# Nanobody changes against an ABM domain-containing protein

Target, an ABM domain-containing protein from Sphingomonadales: MQNLVFVRFFPKEGAFDRVKAILETMVENTRTEPGCLVYDLYEVKDPEGNGGVLGLVEQYRDDAALLAHREYQYYKDYRATIMDYLRAPIEVNLLNPIDVR

Starting nanobody, numbered sequentially along the chain: EVQLVESGGGLVQAGGSLRLSCAASGFTVSDYPMYWYRQAPGKEREWVAAILEDGKTSYADSVKGRFTISRDNSKNTVYLQMNSLKPEDTAVYYCNVEYWDGSAYEEHYWGQGTQVTVSS

Backbone model:
Amino acid sequence: MQNLVFVRFFPKEGAFDRVKAILETMVENTRTEPGCLVYDLYEVKDPEGNGGVLGLVEQYRDDAALLAHREYQYYKDYRATIMDYLRAPIEVNLLNPIDVR
Amino acid sequence: EVQLVESGGGLVQAGGSLRLSCAASGFTVSDYPMYWYRQAPGKEREWVAAILEDGKTSYADSVKGRFTISRDNSKNTVYLQMNSLKPEDTAVYYCNVEYWDGSAYEEHYWGQGTQVTVSS
């Protein structure tokens, strides 16, 4: 249960579908990586119940797999492309397990 | 050791300009995403601008067209040129890097900030 990652994306007004499309391409690409265990795309509701935020739950076999993920050209291309459609930088949260099954 | 040192803040009249600098050490500014953030009194820190490894830039809507992020790789420094300043731009401005050194985990390193005050 290594390297669980929470990622949130904050699309600009009118950009939700474009951001979702970019992330759907990332889902296809990332799931081909030998070290990727989980790469799942979600819409995230905030505490006030508003949607419009996209989320990824990611899990990699180990630290080396996560580093390798960041070195693929499609990862770099997605980071460069997606920023035009966001109202804030990508929020990345790395999780250390405390009590997980 | 990763360090970021901001400078160039000050007091300026509305409509004026300032250029902030962020001198980086411990890494090469063109290898990692670099950001400017700001925090006004009583508000949460908000993103202002980004410059990516390949030089692509992005801006918050509130500053687009007025602010320009850039870098000088020979000086290992990132800049924020702020034009047409408004009282709403008053904040502490922070430089930030998404950095990793071979560890699996990216970390955000922050400078100490530089105060920008725009009087009406």

All structures and binding outcomes here are computational predictions, and none comes from an assay.

## Step 1: S58R

Does S58R damage the binder's interface with the target?

Result: Yes, predicted binding suffers. In CDR2, S58 rests against target M83. The variant has no reliable pose, so crowding by the long arginine is only a guess. The starting design remains the template.

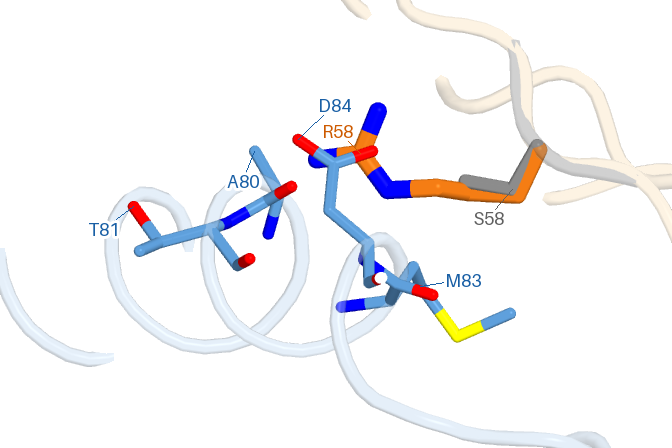
S58R, overlaid on the earlier pose, with the old side chain gray, the new one orange and target A80, T81, M83 and D84 blue. Dashes in these pictures mark polar contacts in a single prediction; the discussion ignores those that don't recur across predictions.

## Step 2: K56I and E98W

Relative to the template, would K56I with E98W be expected to raise or lower binding?

Result: Lower it, most likely. K56 in CDR2 forms a salt bridge with target D84, and E98 in CDR3 forms one with target R79. Neither replacement can pair with a charge, which may explain why no dependable pose emerges. Both are dropped.

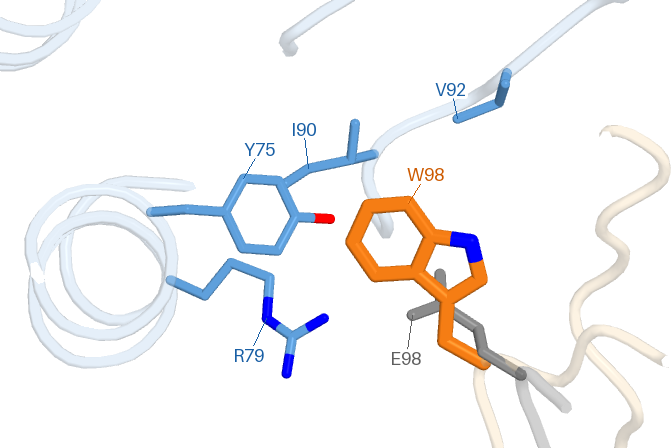
E98W with target Y75, R79, I90 and V92.

## Step 3: S58L and S103N

Is predicted binding gained or reduced with S58L and S103N?

Result: Neither; it is about the same. L58 reaches target D84 as well as M83, but the binder's framework W47 loses M83, perhaps an even trade. CDR3 position 103 stays marginal, grazing target D63 instead of L67. The template stands.

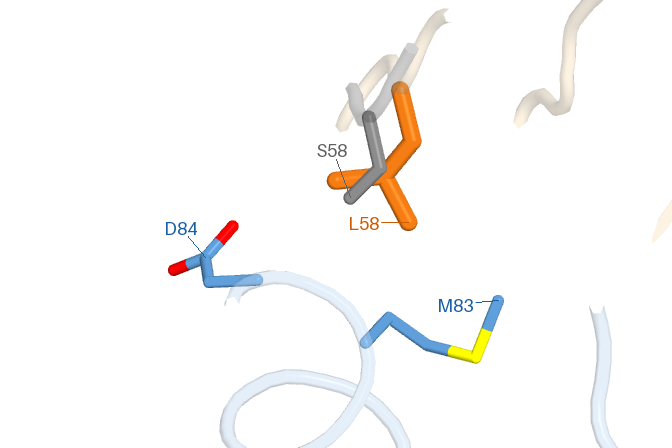
S58L with target M83 and D84.

## Step 4: T57P and E106I

Do T57P and E106I give the target a stronger partner than the template?

Result: Yes, a stronger one is predicted. CDR2 position 57 loses its faint touch on target D84. In CDR3, I106 stays against target R70 but gives up the glutamate's salt bridge to it and its contact with target V92. Binder W100 and Y105 also lose contacts, so the contacts do not explain the gain. Both changes enter the template.

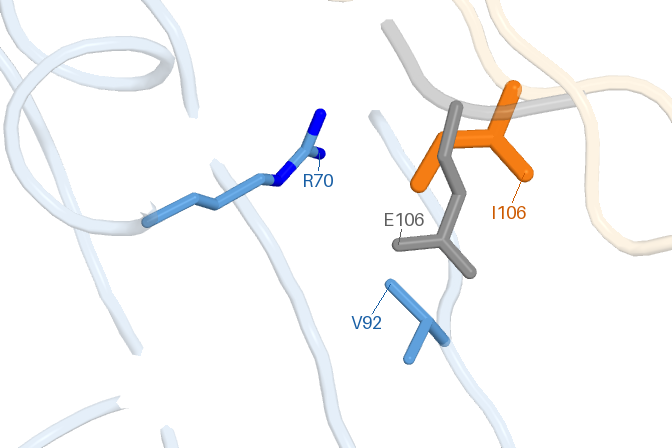
E106I with target R70 and V92.

## Step 5: P57T and Y105I

After P57T and Y105I, does the binder attach better than before?

Result: No, it is predicted to attach less well, and its placement becomes uncertain. P57 has no lasting target contact and Y105 in CDR3 only brushes target L94, so the cause may lie in loop shape. Neither change is kept.

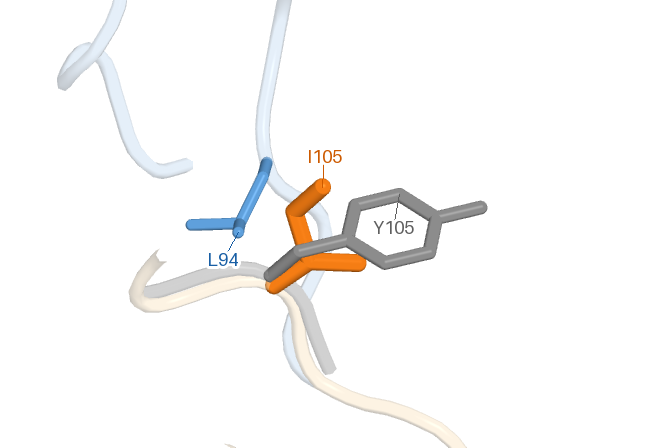
Y105I with target L94.

## Step 6: P33D and Y105R

Do P33D and Y105R bring about stronger binding than the template's?

Result: Yes, stronger binding is predicted. In CDR1, a faint proline contact with target R79 becomes a salt bridge, while binder E98 loses its own. R105 merely skims target L94, as tyrosine did. Binder W100 gains target L66 and R70, A104 gains target L67, and I106 leaves R70. The new charge pair and CDR3 packing may both help, and both changes are kept.

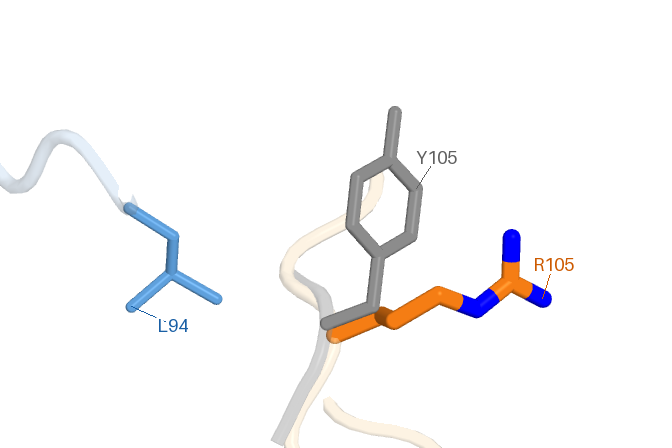
Y105R with target L94.

## Step 7: Y35L and G102T

Do Y35L and G102T harm the interface?

Result: Yes, binding likely suffers. CDR1 position 35 still meets target P89, and CDR3 position 102 still grazes target L67. Leucine lacks the hydroxyl that bonds to target R79 in the starting design, and threonine is less flexible than glycine, but the contacts single out neither. Both are discarded.

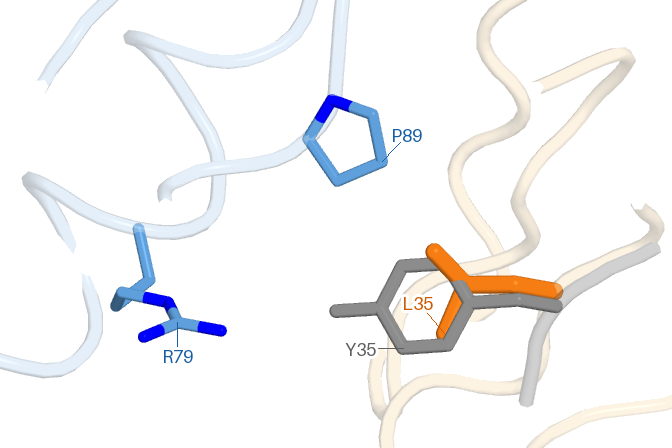
Y35L with target R79 and P89.

## Step 8: D33W and W100Q

Would D33W with W100Q be expected to raise or lower binding?

Result: Lower it, most likely. W33 lies against target R79 and M83 without the aspartate's salt bridge, although binder E98 regains one. Q100 hydrogen-bonds to target R70 but gives up the tryptophan's packing against it and target L66. The new contacts apparently do not repay these losses, and the template stays.

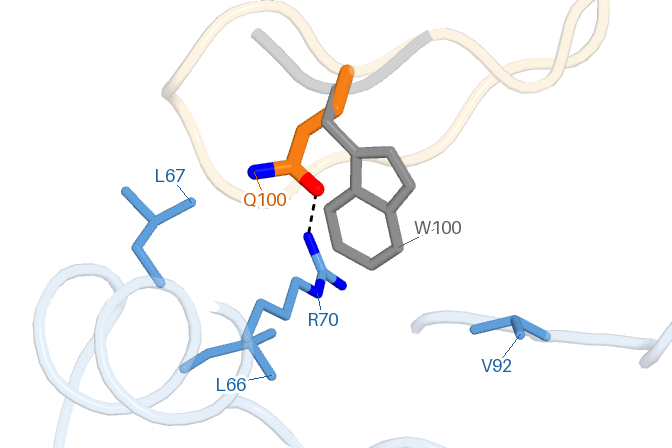
W100Q with target L66, L67, R70 and V92.

## Step 9: L52Y and R105K

Is modelled binding gained or reduced with L52Y and R105K?

Result: Reduced, by a large margin. CDR2 position 52 still touches target M83, and position 105 still skims target L94. However, binder W100 loses target L66 and A104 loses target L67. The bulkier tyrosine may shift the binder, though the lysine cannot be cleared. Neither is kept.

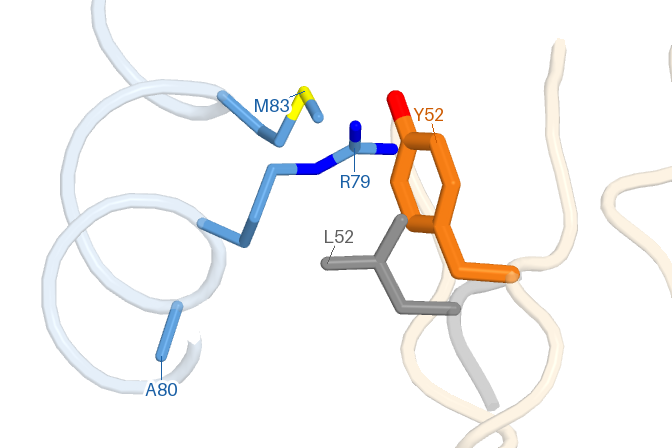
L52Y with target R79, A80 and M83.

## Step 10: L52D

Does L52D give the target a stronger partner?

Result: No, a weaker one is predicted. Leucine sits against target M83, whereas aspartate only brushes target A80. A short, charged side chain seems a poor match for the nonpolar methionine, and L52 stays.

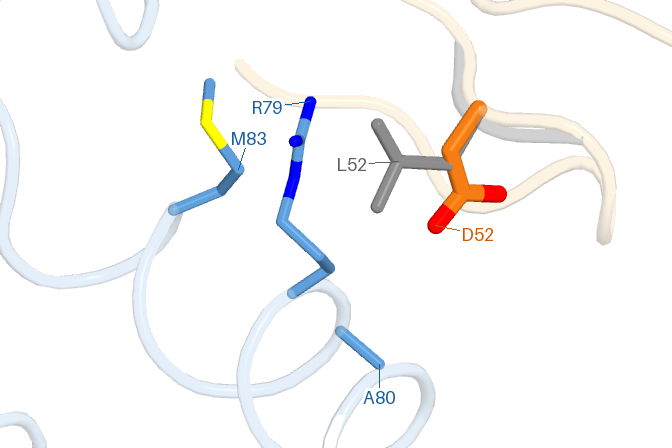
L52D with target R79, A80 and M83.

## Step 11: D101T

Does the binder attach better after D101T?

Result: Yes, it is predicted to attach better. Both residues at this CDR3 position make only glancing contact with target L67, so the contacts offer no explanation. Shedding a charge near a nonpolar patch may help. T101 joins the template.

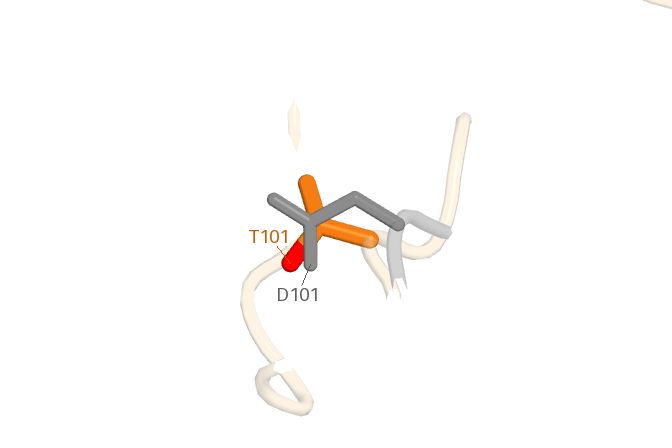
D101T, with no target residue close enough to draw.

## Step 12: G102R and E107L

Do G102R and E107L bring about stronger binding?

Result: Yes, according to the prediction. Position 102 still only grazes target L67, and position 107, also in CDR3, has no stable target contact before or after. Any benefit is probably indirect, perhaps through loop shape or charge. Both changes carry forward.

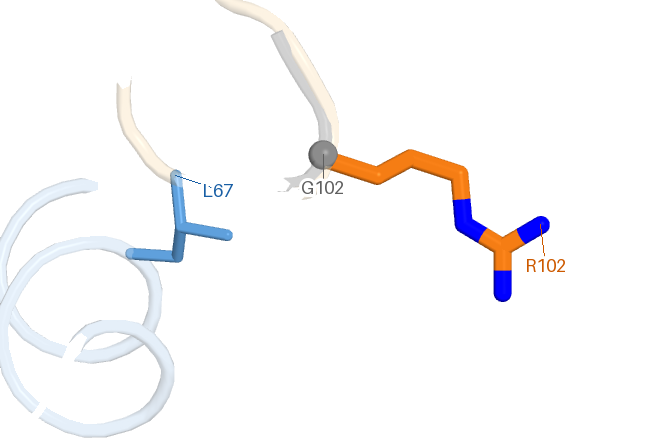
G102R with target L67.

## Step 13: A50V and H108R

Do A50V and H108R damage the interface?

Result: No, binding likely holds. CDR2 position 50 touches target M83 lightly either way, and R108 in CDR3 gains a faint contact with target V92. Binder S58 adds a hydrogen bond to target D84, with no clear benefit. The template is unchanged.

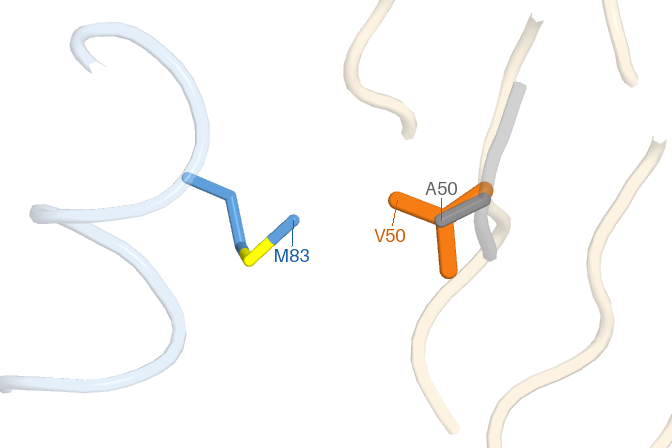
A50V with target M83.

## Step 14: Y32H, R105V and H108R

Would Y32H, R105V and H108R together be expected to raise or lower binding?

Result: Neither; it likely stays about level. CDR1 position 32 makes no lasting target contact, and V105 skims target L94 as arginine does. R108 gains a hydrogen bond to the backbone of target V92, apparently worth little. None is adopted.

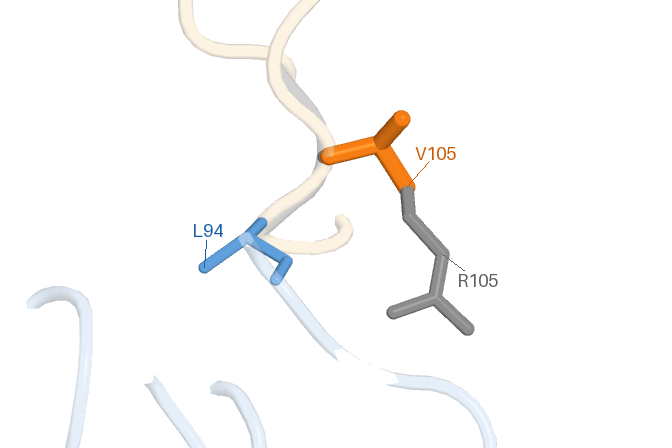
R105V with target L94.

## Step 15: Y32H and H108R

Is predicted binding gained or reduced with just Y32H and H108R?

Result: Neither, so the template stands. Neither position holds a target contact, which suggests that the R108 bond in step 14 is fragile. These two variants differ only at position 105, so valine seems to serve there about as well as arginine.

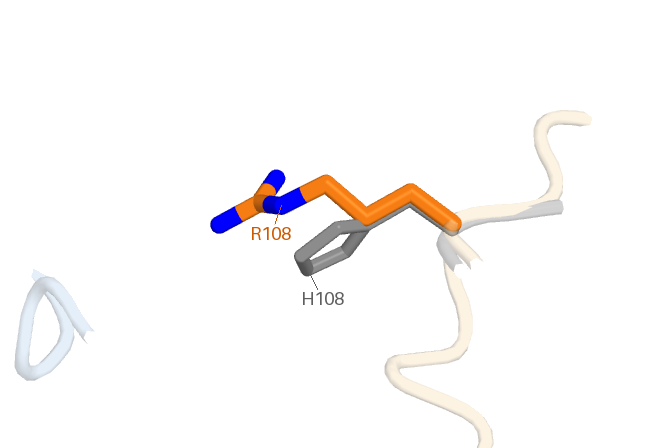
H108R, with no target residue near enough to show.

## Step 16: A50V, D54S and I106V

Do A50V, D54S and I106V give the target a stronger partner?

Result: Yes, a stronger one is predicted. V50 still touches target M83 lightly, and CDR2 position 54 loses its faint contact with target A80. V106 keeps target L94 but lets go of V92. Binder S58 bonds to target D84, but it also does so in step 13 without a gain, so the cause is unclear. All three enter the template.

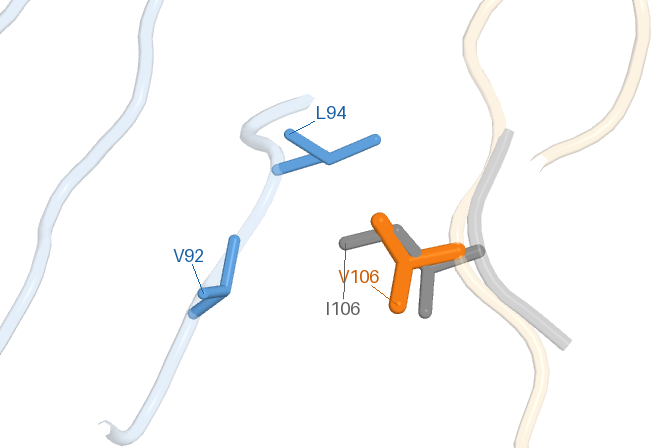
I106V with target V92 and L94.

## Step 17: K56M and S58Y

Does the binder attach better after K56M and S58Y?

Result: No, it is predicted to attach less well. M56 loses the lysine's salt bridge to target D84 and its contacts with target A80. Y58 takes over the hydrogen bond to the A80 backbone, but binder W47 and L52 lose target M83, and Y35 loses its bond to target R79. Lost charge and added bulk could both matter. Both changes are dropped.

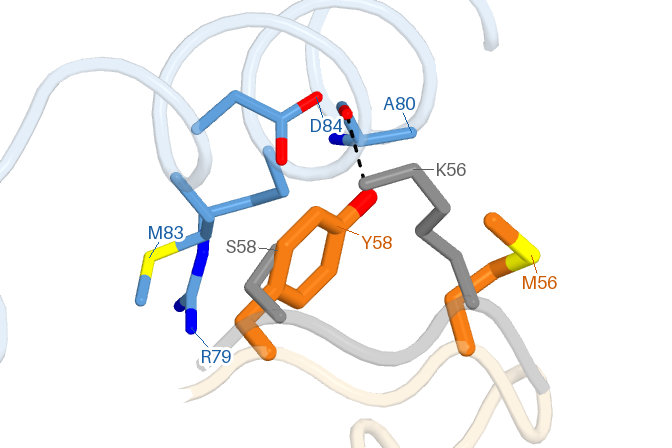
S58Y and K56M with target R79, A80, M83 and D84.

## Step 18: S58M

Does S58M bring about stronger binding?

Result: No, predicted binding weakens sharply. Methionine keeps target M83 and reaches L86, R87 and A88, but loses the serine's hydrogen bond to target D84. Binder W47 loses M83, while Y35 and L52 lose target R79. The long side chain seems to displace more useful contacts, and S58 stays.

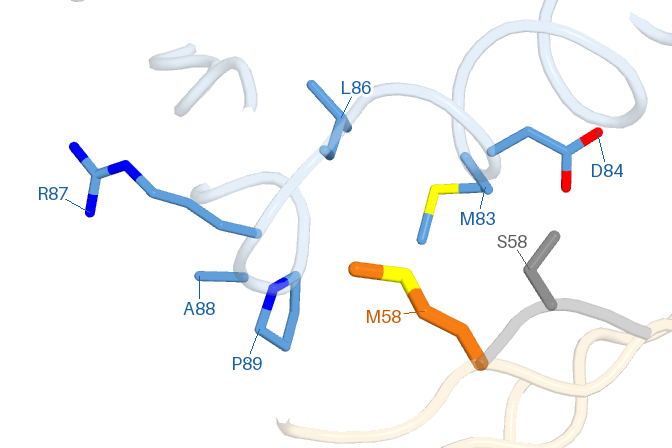
S58M with target M83, D84, L86, R87, A88 and P89.

## The final design

The best design is the template from step 16, which has a confidently modelled interface and is predicted to bind far better than the start. It carries P33D, A50V, D54S, T57P, D101T, G102R, Y105R, E106V and E107L.

Final sequence: EVQLVESGGGLVQAGGSLRLSCAASGFTVSDYDMYWYRQAPGKEREWVAVILESGKPSYADSVKGRFTISRDNSKNTVYLQMNSLKPEDTAVYYCNVEYWTRSARVLHYWGQGTQVTVSS

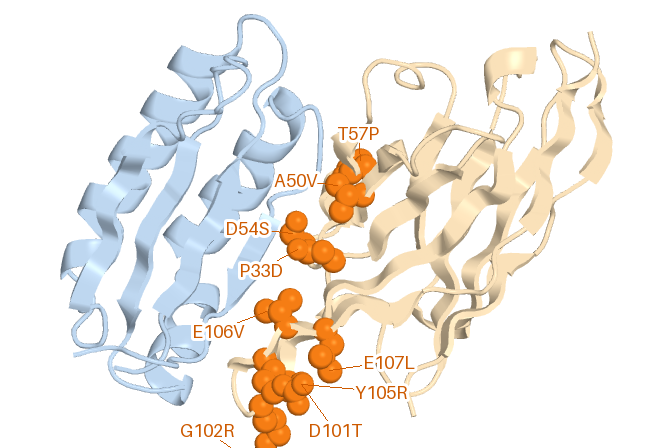
The final complex, with the target pale blue, the binder pale orange and side chains that differ from the start as orange spheres.

## What this target wants

The predictions favor nonpolar cover for target M83 and the R87 to P89 loop, supplied by binder W47, L52 and Y35. Around it they favor matched polar partners: binder D33 and Y35 for target R79, K56 and S58 for target D84, and D61 for target K12. In CDR3 they favor the large aromatic W100 against target L66, R70 and V92, the small A104 against D63, L66 and L67, and a compact nonpolar residue at 106 against L94.

Replacing acidic residues at binder positions 54, 101, 106 and 107 accompanies predicted gains, though only D101T is tested alone. The predictions argue against arginine or methionine at 58 and aspartate at 52. Less certainly, since other changes come with them, they also disfavor tyrosine at 52 or 58 and giving up D33, Y35, K56 or W100.